The target is a PAS domain-containing protein from Kiloniella, with the sequence: MEQYADLDNLSPPVLGVYKYWLTLPKCAGLPLKSSLDPVDIPTEHLPHVFLVQLEENPFAALIRLQGTYINHSIGEYFTNKYIDESTFGESATAILAGYEEAAQKRVAYVSHEEVYGISGQIMLVEAIHLPMVDEEGNVNYFLGALSRISGATNHDHEFRGRRWDVKAVSNIA

The starting design is a 64-residue minibinder: MTPEELFEYLKKKQGDKLEFAVGFRDEEIEYSDVEREVLEQYDKLTPEQKKEFIRLVWNAGENQ

The two are predicted to dock like this:
């Protein structure tokens, strides 16, 4: 049995975007990507949001959008970049496997990840990954939100968060 | 300044890095000069104009 996230312990942006995602019209049991309107996301959470587009043959994940909170927190601007070694280093394989498994199982999940700064500083982040479907019911996107929960902050631009380490993954019922 | 004019200003200054999701300032973030200028103009927008600006930025990544 997989570990399940405790909703009472989710950071406010993560919980807020999860609640928004639950409100959307569905196809085949999952929210339609076409129903996503960013103005309906609570404004205080919008900078925490990211959007990942999935590709097949081969499987790939493209970061379509990365909110300004994320950009400043990790010191990296990954909008329109693939999740691969150039963005997430050695962690890319595990992150991609997480998206591929979640898409196949049609489940949402929460991850906790360590992000490493230039001098070895460690930031712990919480991210949620919410599958979305096309009009045929195929998972083709993940809507996400990320928040720092502890550790170092990116003051004076000392972070370049290209080294990530996935610490925990929990499914959402 | 209209939301379209502000979006074009942002696009001119940041090019393909249209990553700026406005709406709520985070006091822990040290914004760039361009980001501060955009946030200042965004704050002057009406609520409906703010929504239009948000949609322009969001859709740029999906329709470029």
């Amino acid at each position: 049995m997989e570990q399940y996230a405790d909703l009472d312990n989710l950071s406010p942006p993560v919980l807020g975007v999860y609640k928004y995602w639950l409100t959307l019209p569905k196809c085949a049991g999952l929210p339609l990507k076409s129903s996503l309107d960013p103005v309906d996301i609570p404004t205080e959470h919008l900078p925490h949001v990211f959007l990942v587009q999935l590709e097949e043959n081969p499987f790939a994940a493209l970061i379509r959008l990365q909110g300004t909170y994320i950009n400043h927190s990790i010191g990296e601007y990954f909008t329109n970049k693939y999740i691969d070694e150039s963005t997430f280093g050695e962690s890319a394989t595990a992150i991609l496997a997480g998206y591929e498994e979640a898409a196949q199982k049609r489940v949402a999940y929460v991850s906790h990840e360590e992000v490493y700064g230039i001098s070895g500083q460690i930031m712990l982040v919480e991210a949620i990954h919410l599958p979305m479907v096309d009009e045929e019911g195929n998972v083709n996107y993940f809507l996400g939100a990320l928040s720092r929960i502890s550790g170092a902050t990116n003051h004076d631009h000392e972070f370049r968060g290209r080294r990530w380490d996935v610490k925990a993954v929990s499914n959402i019922a | 300044m209209t939301p379209e004019e502000l979006f074009e200003y942002l696009k001119k200054k940041q090019g393909d890095k249209l990553e700026f999701a406005v709406g709520f300032r985070d006091e822990e973030i040290e914004y760039s000069d361009v980001e501060r200028e955009v946030l200042e103009q965004y704050d002057k927008l009406t609520p409906e104009q703010k929504k239009e600006f948000i949609r322009l930025v969001w859709n740029a990544g999906e329709n470029q």

The site has two main parts. Binder helix 3 lies over a hydrophobic patch, with I54 against target P38, V39 and L46, and W58 against target L36, P38, V49 and L65. At the rim, binder R55 and E62 form salt bridges with target D37 and K33. Nearby, a long binder loop and E35 of helix 2 meet a more polar surface around target T68, Y69, H72 and Y77. Every structure and effect described here is computed rather than measured. Each candidate is compared with the parent sequence, the best design up to that point.

E19H/A21E/R55F is predicted to be very harmful. In the parent, loop residue E19 rests against target N71 and Y77, A21 makes a backbone hydrogen bond to target T68, and R55 pairs with target D37. The candidate cannot be placed reliably on the target, so its contacts cannot tell which edit is responsible.

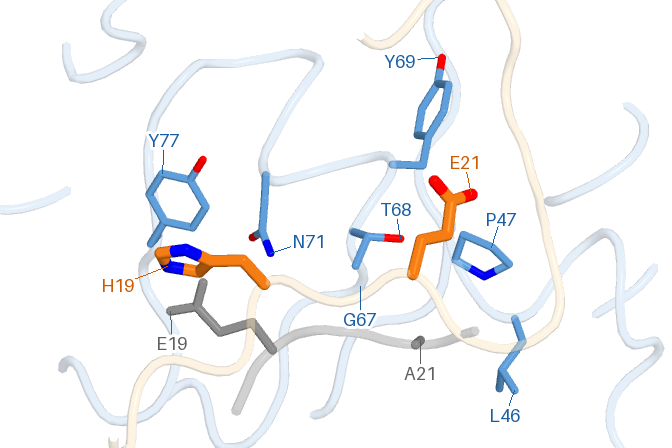
E19H and A21E, laid onto the parent's pose near target T68, N71 and Y77, with old side chains gray, new ones orange and target residues blue. In every panel, a dashed line is a polar contact in that particular model; a bond that most other predictions lack is treated as absent in the text.

The loop edits A21L/G23Q/F24Q are predicted to be harmless, though no better, and the parent is retained. L21 exchanges the backbone hydrogen bond to target T68 for packing, Q23 gains a hydrogen bond to target T43, and Q24 keeps the contact with target E44 but not T43. Binder E19 also leaves target Y77. These gains and losses may cancel.

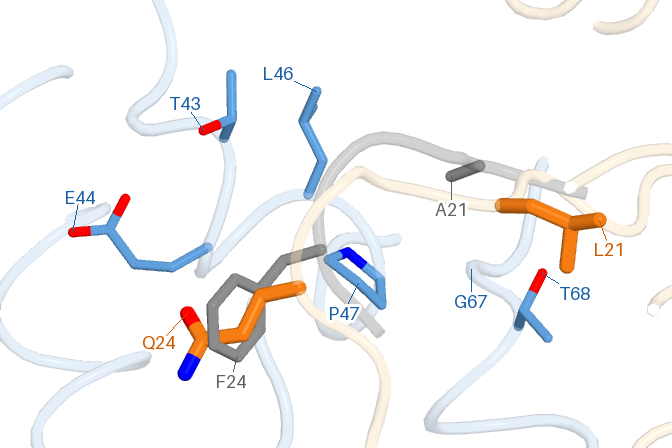
A21L and F24Q, with target T43, E44 and T68.

With G61L, in helix 3, the modelled interface improves. Glycine only grazes target R64, L65 and N80, whereas leucine settles against L65. It probably extends the hydrophobic contact made by binder W58, and it may also steady the helix. Although binder F24 loses its contact with target T43, the edit is carried forward.

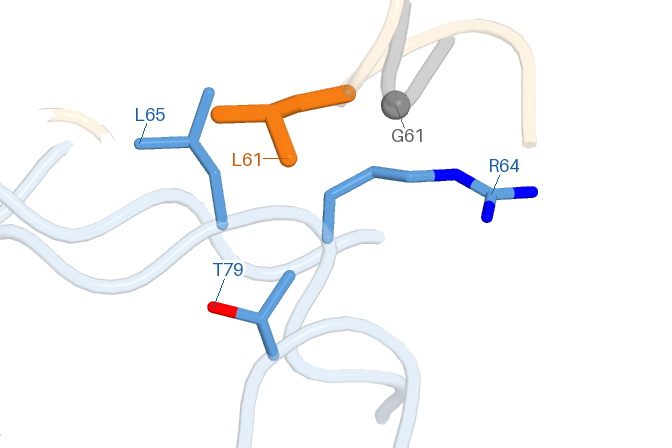
G61L, with target R64, L65 and T79.

V22I/F24E leaves predicted affinity essentially unchanged and is not adopted. Loop position 22 only skims target L46 with either side chain. F24, which in this parent lies against target P47 and Y69, becomes a glutamate touching target E44. That two neighboring acids are tolerated suggests a permissive position.

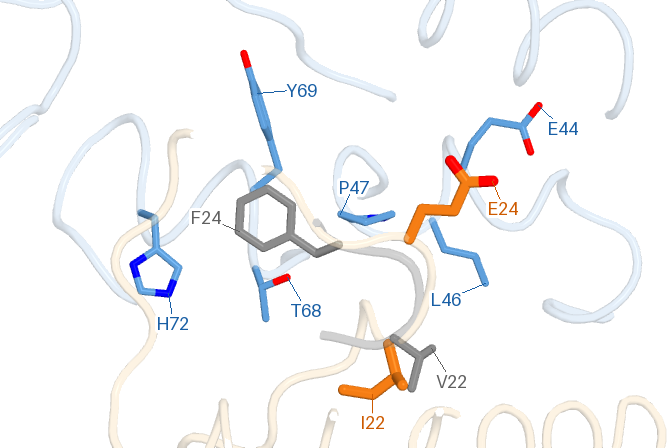
V22I and F24E, with target E44, L46, P47 and Y69.

Predicted affinity rises with E19S/F20M. Where glutamate leaned on target Y77, the small serine sits against target T68 and hydrogen bonds to it. M20 preserves the phenylalanine's packing against target L46 and its backbone-to-backbone bond with T68, though a second bond to T68 goes. Elsewhere, binder E28 gains a salt bridge with target R148, and binder E35 closes against target H72. The serine's bond is a plausible contributor, but the two edits are not separated. Both enter the parent sequence.

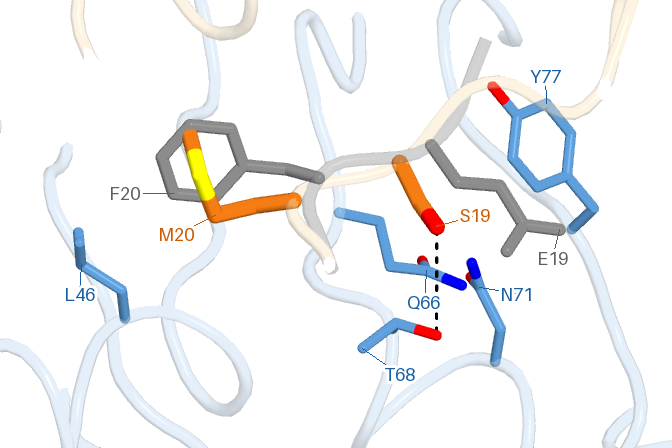
E19S and F20M, with target L46, T68 and Y77.

E35T/Q64T is expected to hurt. E35 reaches from helix 2 to hydrogen bond with target T68 and H72, while the shorter threonine makes no lasting contact. At the binder's C terminus, T64 gives up a backbone hydrogen bond to target R64 and packing against target N80. Contacts with target R148 and Y69 also disappear. Insufficient reach at either position could explain the result, and the edits are discarded.

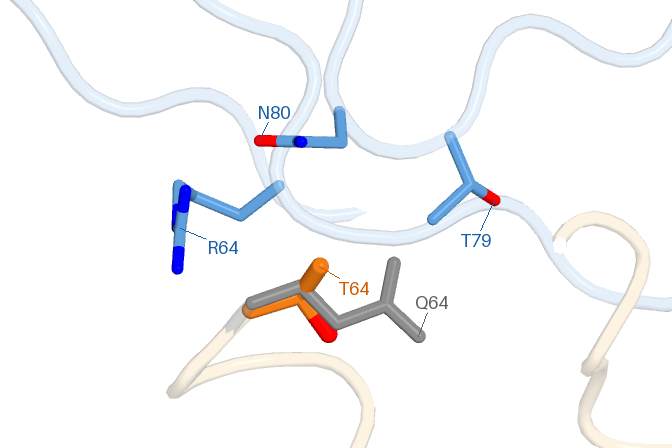
Q64T, with target R64, T79 and N80.

The modelled interface deteriorates sharply with I29T/E62R. In the loop, threonine keeps the isoleucine's contact with target H72 but loses Y69. In helix 3, arginine replaces the salt bridge to target K33 with a close approach of two positive charges, and no longer lies against target L51. Repulsion and lost nonpolar contact are both likely costs, which new backbone hydrogen bonds to target R64 do not offset.

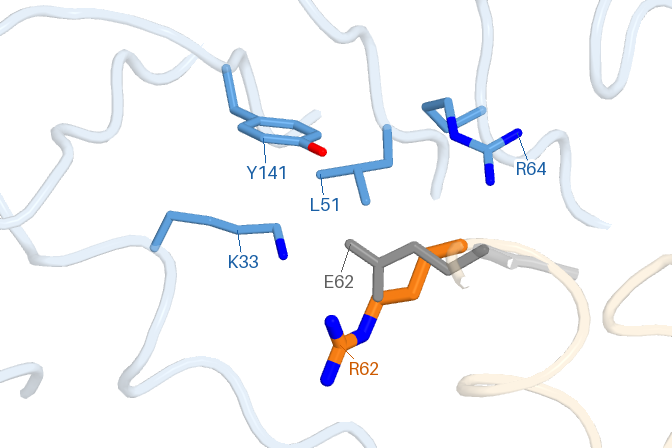
E62R, with target K33, L51 and R64.

The L18I/R55Y candidate is predicted to bind much more weakly. Loop position 18 loses its backbone hydrogen bond to target Y77. Y55 hydrogen bonds to target D37 and spreads over D37, P38 and V39, but it is uncharged and cannot reproduce the arginine's salt bridge. Broader packing may be a poor substitute for that charge pair, although the branched isoleucine could also disturb the loop.

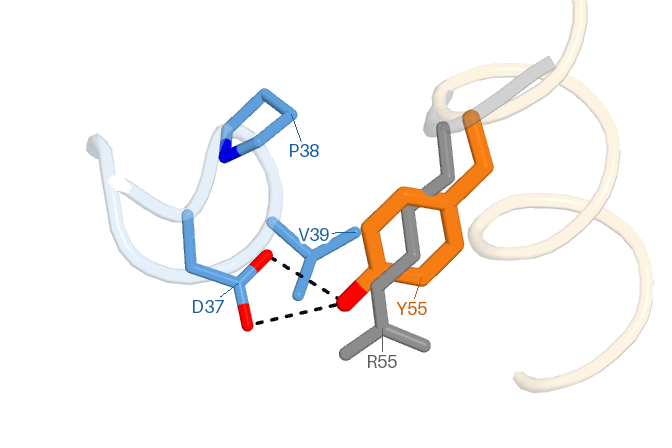
R55Y, with target D37, P38 and V39.

For E28R/I29R/N63D, predicted affinity falls steeply. Reversing the charge at loop position 28 removes the salt bridge to target R148, and R29 abandons the isoleucine's place on target Y69 and H72. D63, in helix 3, adds only a glancing contact with target R64. Binder S19 and M20 also lose their bonds to target T68, which suggests a disturbance extending along the loop.

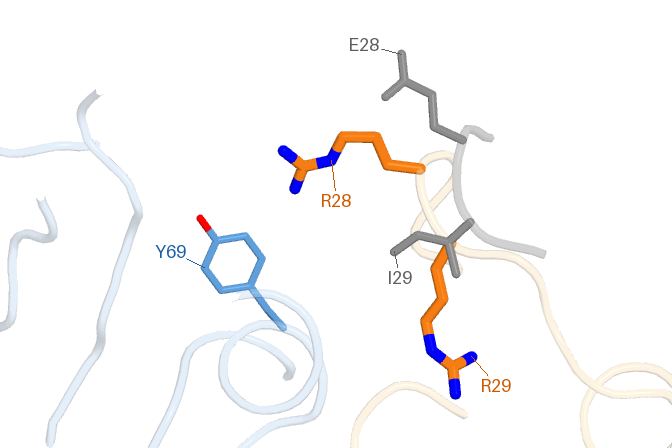
E28R and I29R near target Y69, with the parent binder laid onto the new pose.

L18M/A21N/E30D is predicted to be helpful, and all three loop edits are kept. E30 only brushed target H72, whereas D30 makes a backbone hydrogen bond to target H157. M18 gives up the bond to target Y77, and position 21 stays at the fringe of target T68. Meanwhile, binder S19 and V22 come to rest against target G67 and L46, respectively. The loop may fit better as a whole, but no single edit can be credited.

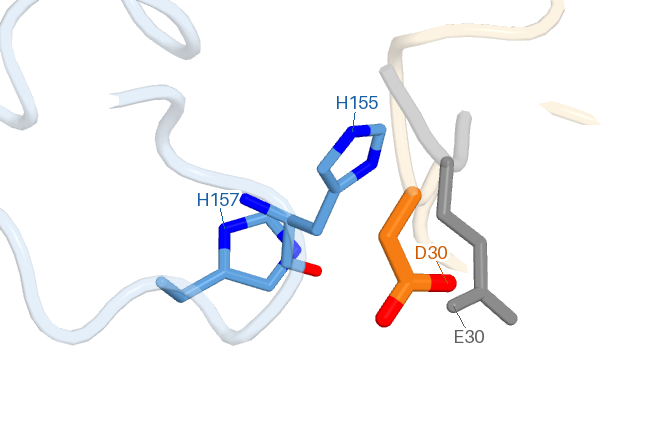
E30D, with target H155 and H157.

S19K/I29F/D30E is expected to hurt considerably. In this parent, S19 nestles against target G67 and hydrogen bonds to T68 and N71, while the long lysine lies on target Y77 instead. F29 touches target H72 but not Y69, and E30 loses the bond to target H157. All three side chains grow and all three lose contacts, consistent with a loop that has little spare room at these positions.

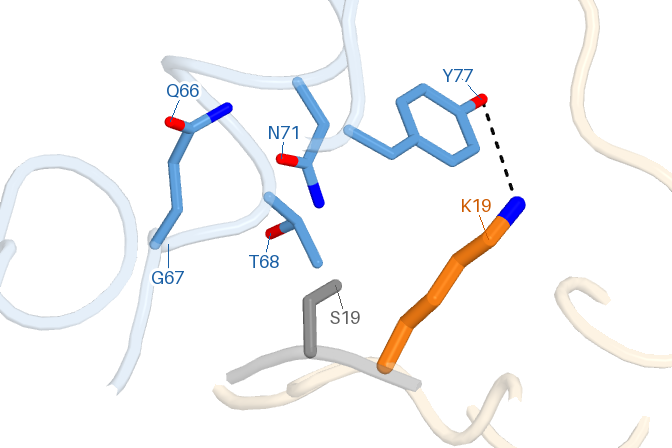
S19K, with target G67, T68, N71 and Y77.

With K17F/I54L, predicted affinity falls a long way. F17 loses the lysine's packing against target Y77, and binder S19 and V22 lose contacts with target G67, T68 and L46. In helix 3, leucine touches the same target residues as isoleucine: P38, V39 and L46. The visible losses are therefore in the loop, although the altered shape at position 54 could contribute.

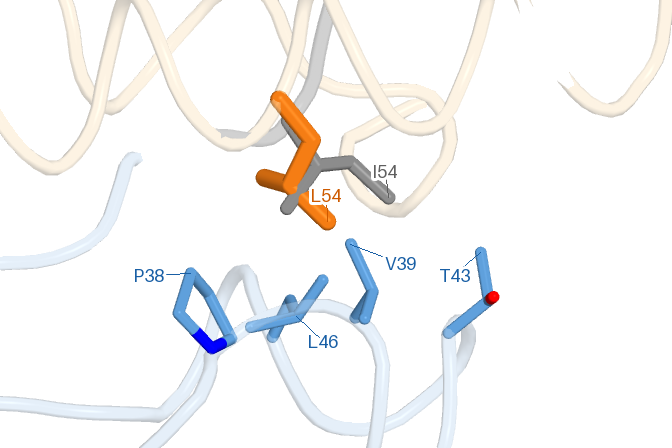
I54L, with target P38, V39 and L46.

The single edit K51Y is predicted to be harmful. Both lysine and tyrosine at this helix 3 position rest on target V39, so the contacts do not explain the difference. Lysine stays.

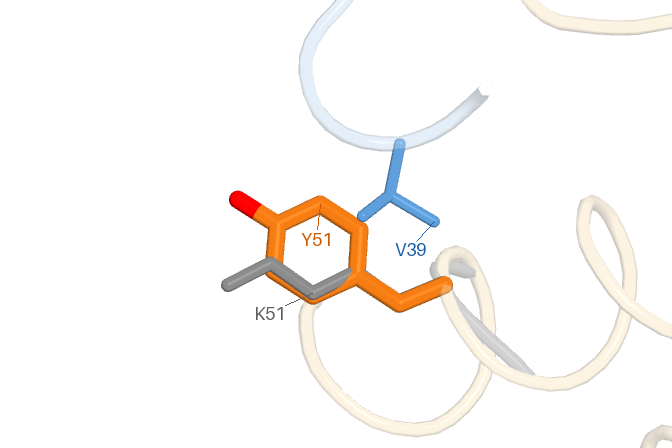
K51Y, with target V39.

M20S/E28H/D30S makes the modelled interface deteriorate markedly. S20 retains neither the methionine's packing against target L46 nor its backbone hydrogen bond to target T68, and S30 loses the bond to target H157. E28 is only marginally engaged in this parent, so histidine has little direct contact to lose. Binder S19, V22 and I29 shed packing as well, suggesting a general loosening of the loop.

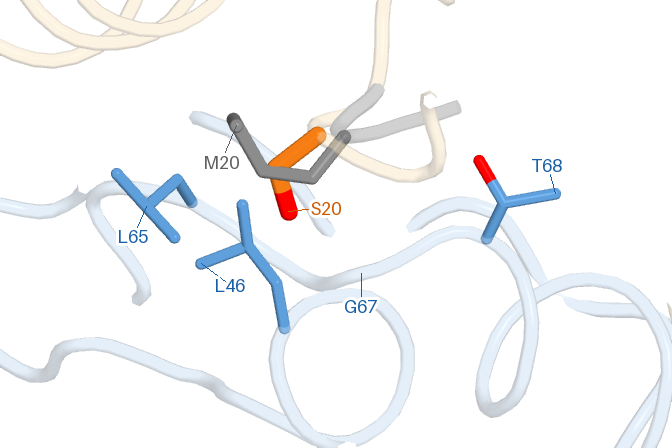
M20S, with target L46, L65, G67 and T68.

The candidate carrying M20A alone is predicted to bind far more weakly. Alanine loses the contact with target L46 and the backbone bond to target T68, leaving only slight contact along Q66 to T68. Here the cost can be assigned to one position. Phenylalanine and methionine support both interactions, while serine and alanine support neither, so a large hydrophobic side chain probably anchors the loop and positions its backbone.

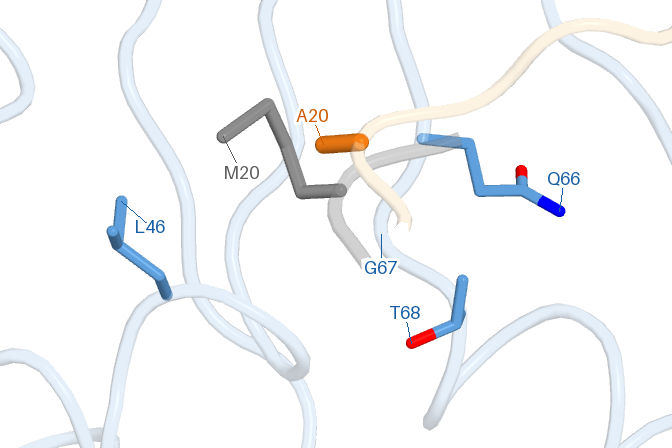
M20A, with target L46, Q66, G67 and T68.

K17Y/E35Q/E62Q is predicted to be strongly harmful. Y17 scarcely reaches target Y77, and Q35 loses target H72 despite being about as long as glutamate. Q62 stays against target L51, but its salt bridge to target K33 is reduced to a hydrogen bond. Binder S19 also loses its hydrogen bonds. Negative charge may therefore matter at positions 35 and 62, although the edit at 17 confounds that reading.

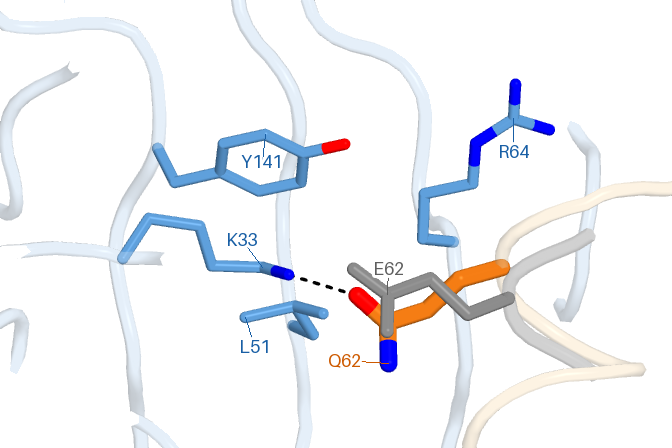
E62Q, with target K33, L51 and R64.

L10Y/F24P/Q64N is expected to help, and the edits are adopted. Q64 is only loosely near target R64 and N80 in this parent, whereas the shorter asparagine lies against N80 and hydrogen bonds to it. P24 maintains the contact with target E44 and may stiffen the loop, while Y10, in helix 1, just reaches target T68. The N80 bond is the clearest new contact, but its contribution is not isolated.

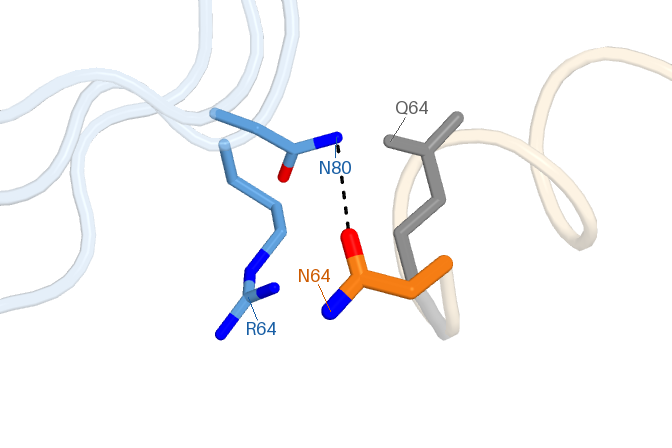
Q64N, with target R64 and N80.

This candidate is the best design overall and is predicted to bind much more tightly than the start. It carries L10Y/L18M/E19S/F20M/A21N/F24P/E30D/G61L/Q64N, giving the sequence: MTPEELFEYYKKKQGDKMSMNVGPRDEEIDYSDVEREVLEQYDKLTPEQKKEFIRLVWNALENN

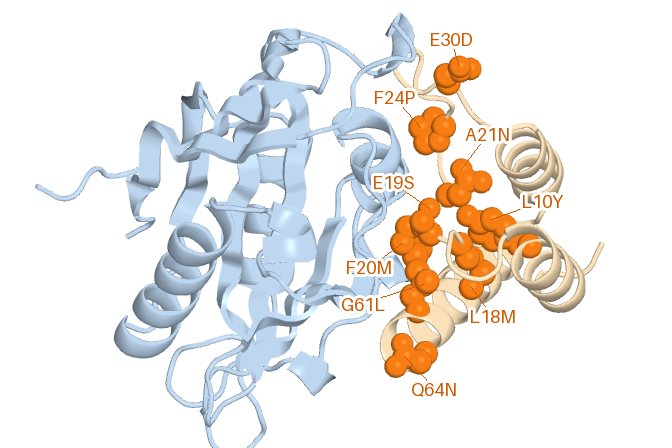
The final complex, with the target pale blue, the binder pale orange and side chains that differ from the start as orange spheres.

Against this target, the predictions favor a helix with a hydrophobic face bordered by complementary charges. Binder I54, W58 and L61 cover the patch formed by target L36, P38, V39, L46, V49 and L65. Of these, L61 is supported by a single edit, while the case for W58 rests on contacts alone. At the rim, the favored residues are a positive R55 opposite target D37, a negative E62 opposite target K33, and lysine rather than tyrosine at position 51. Beyond the helix, the short amide of N64 suits target N80.

In the binder's loop, the predictions most clearly favor a large hydrophobic residue at position 20, against target L46. Evidence from combined edits also supports a small hydrogen-bonding S19 at target T68, K17 on target Y77, I29 across target Y69 and H72, and an acidic E35 reaching H72 from helix 2. Position 24 appears tolerant. The changes to avoid are shrinking position 20 and, less certainly, enlarging 19, replacing I29, placing aromatic residues at 17 or 55, and removing the negative charge at 35 or 62.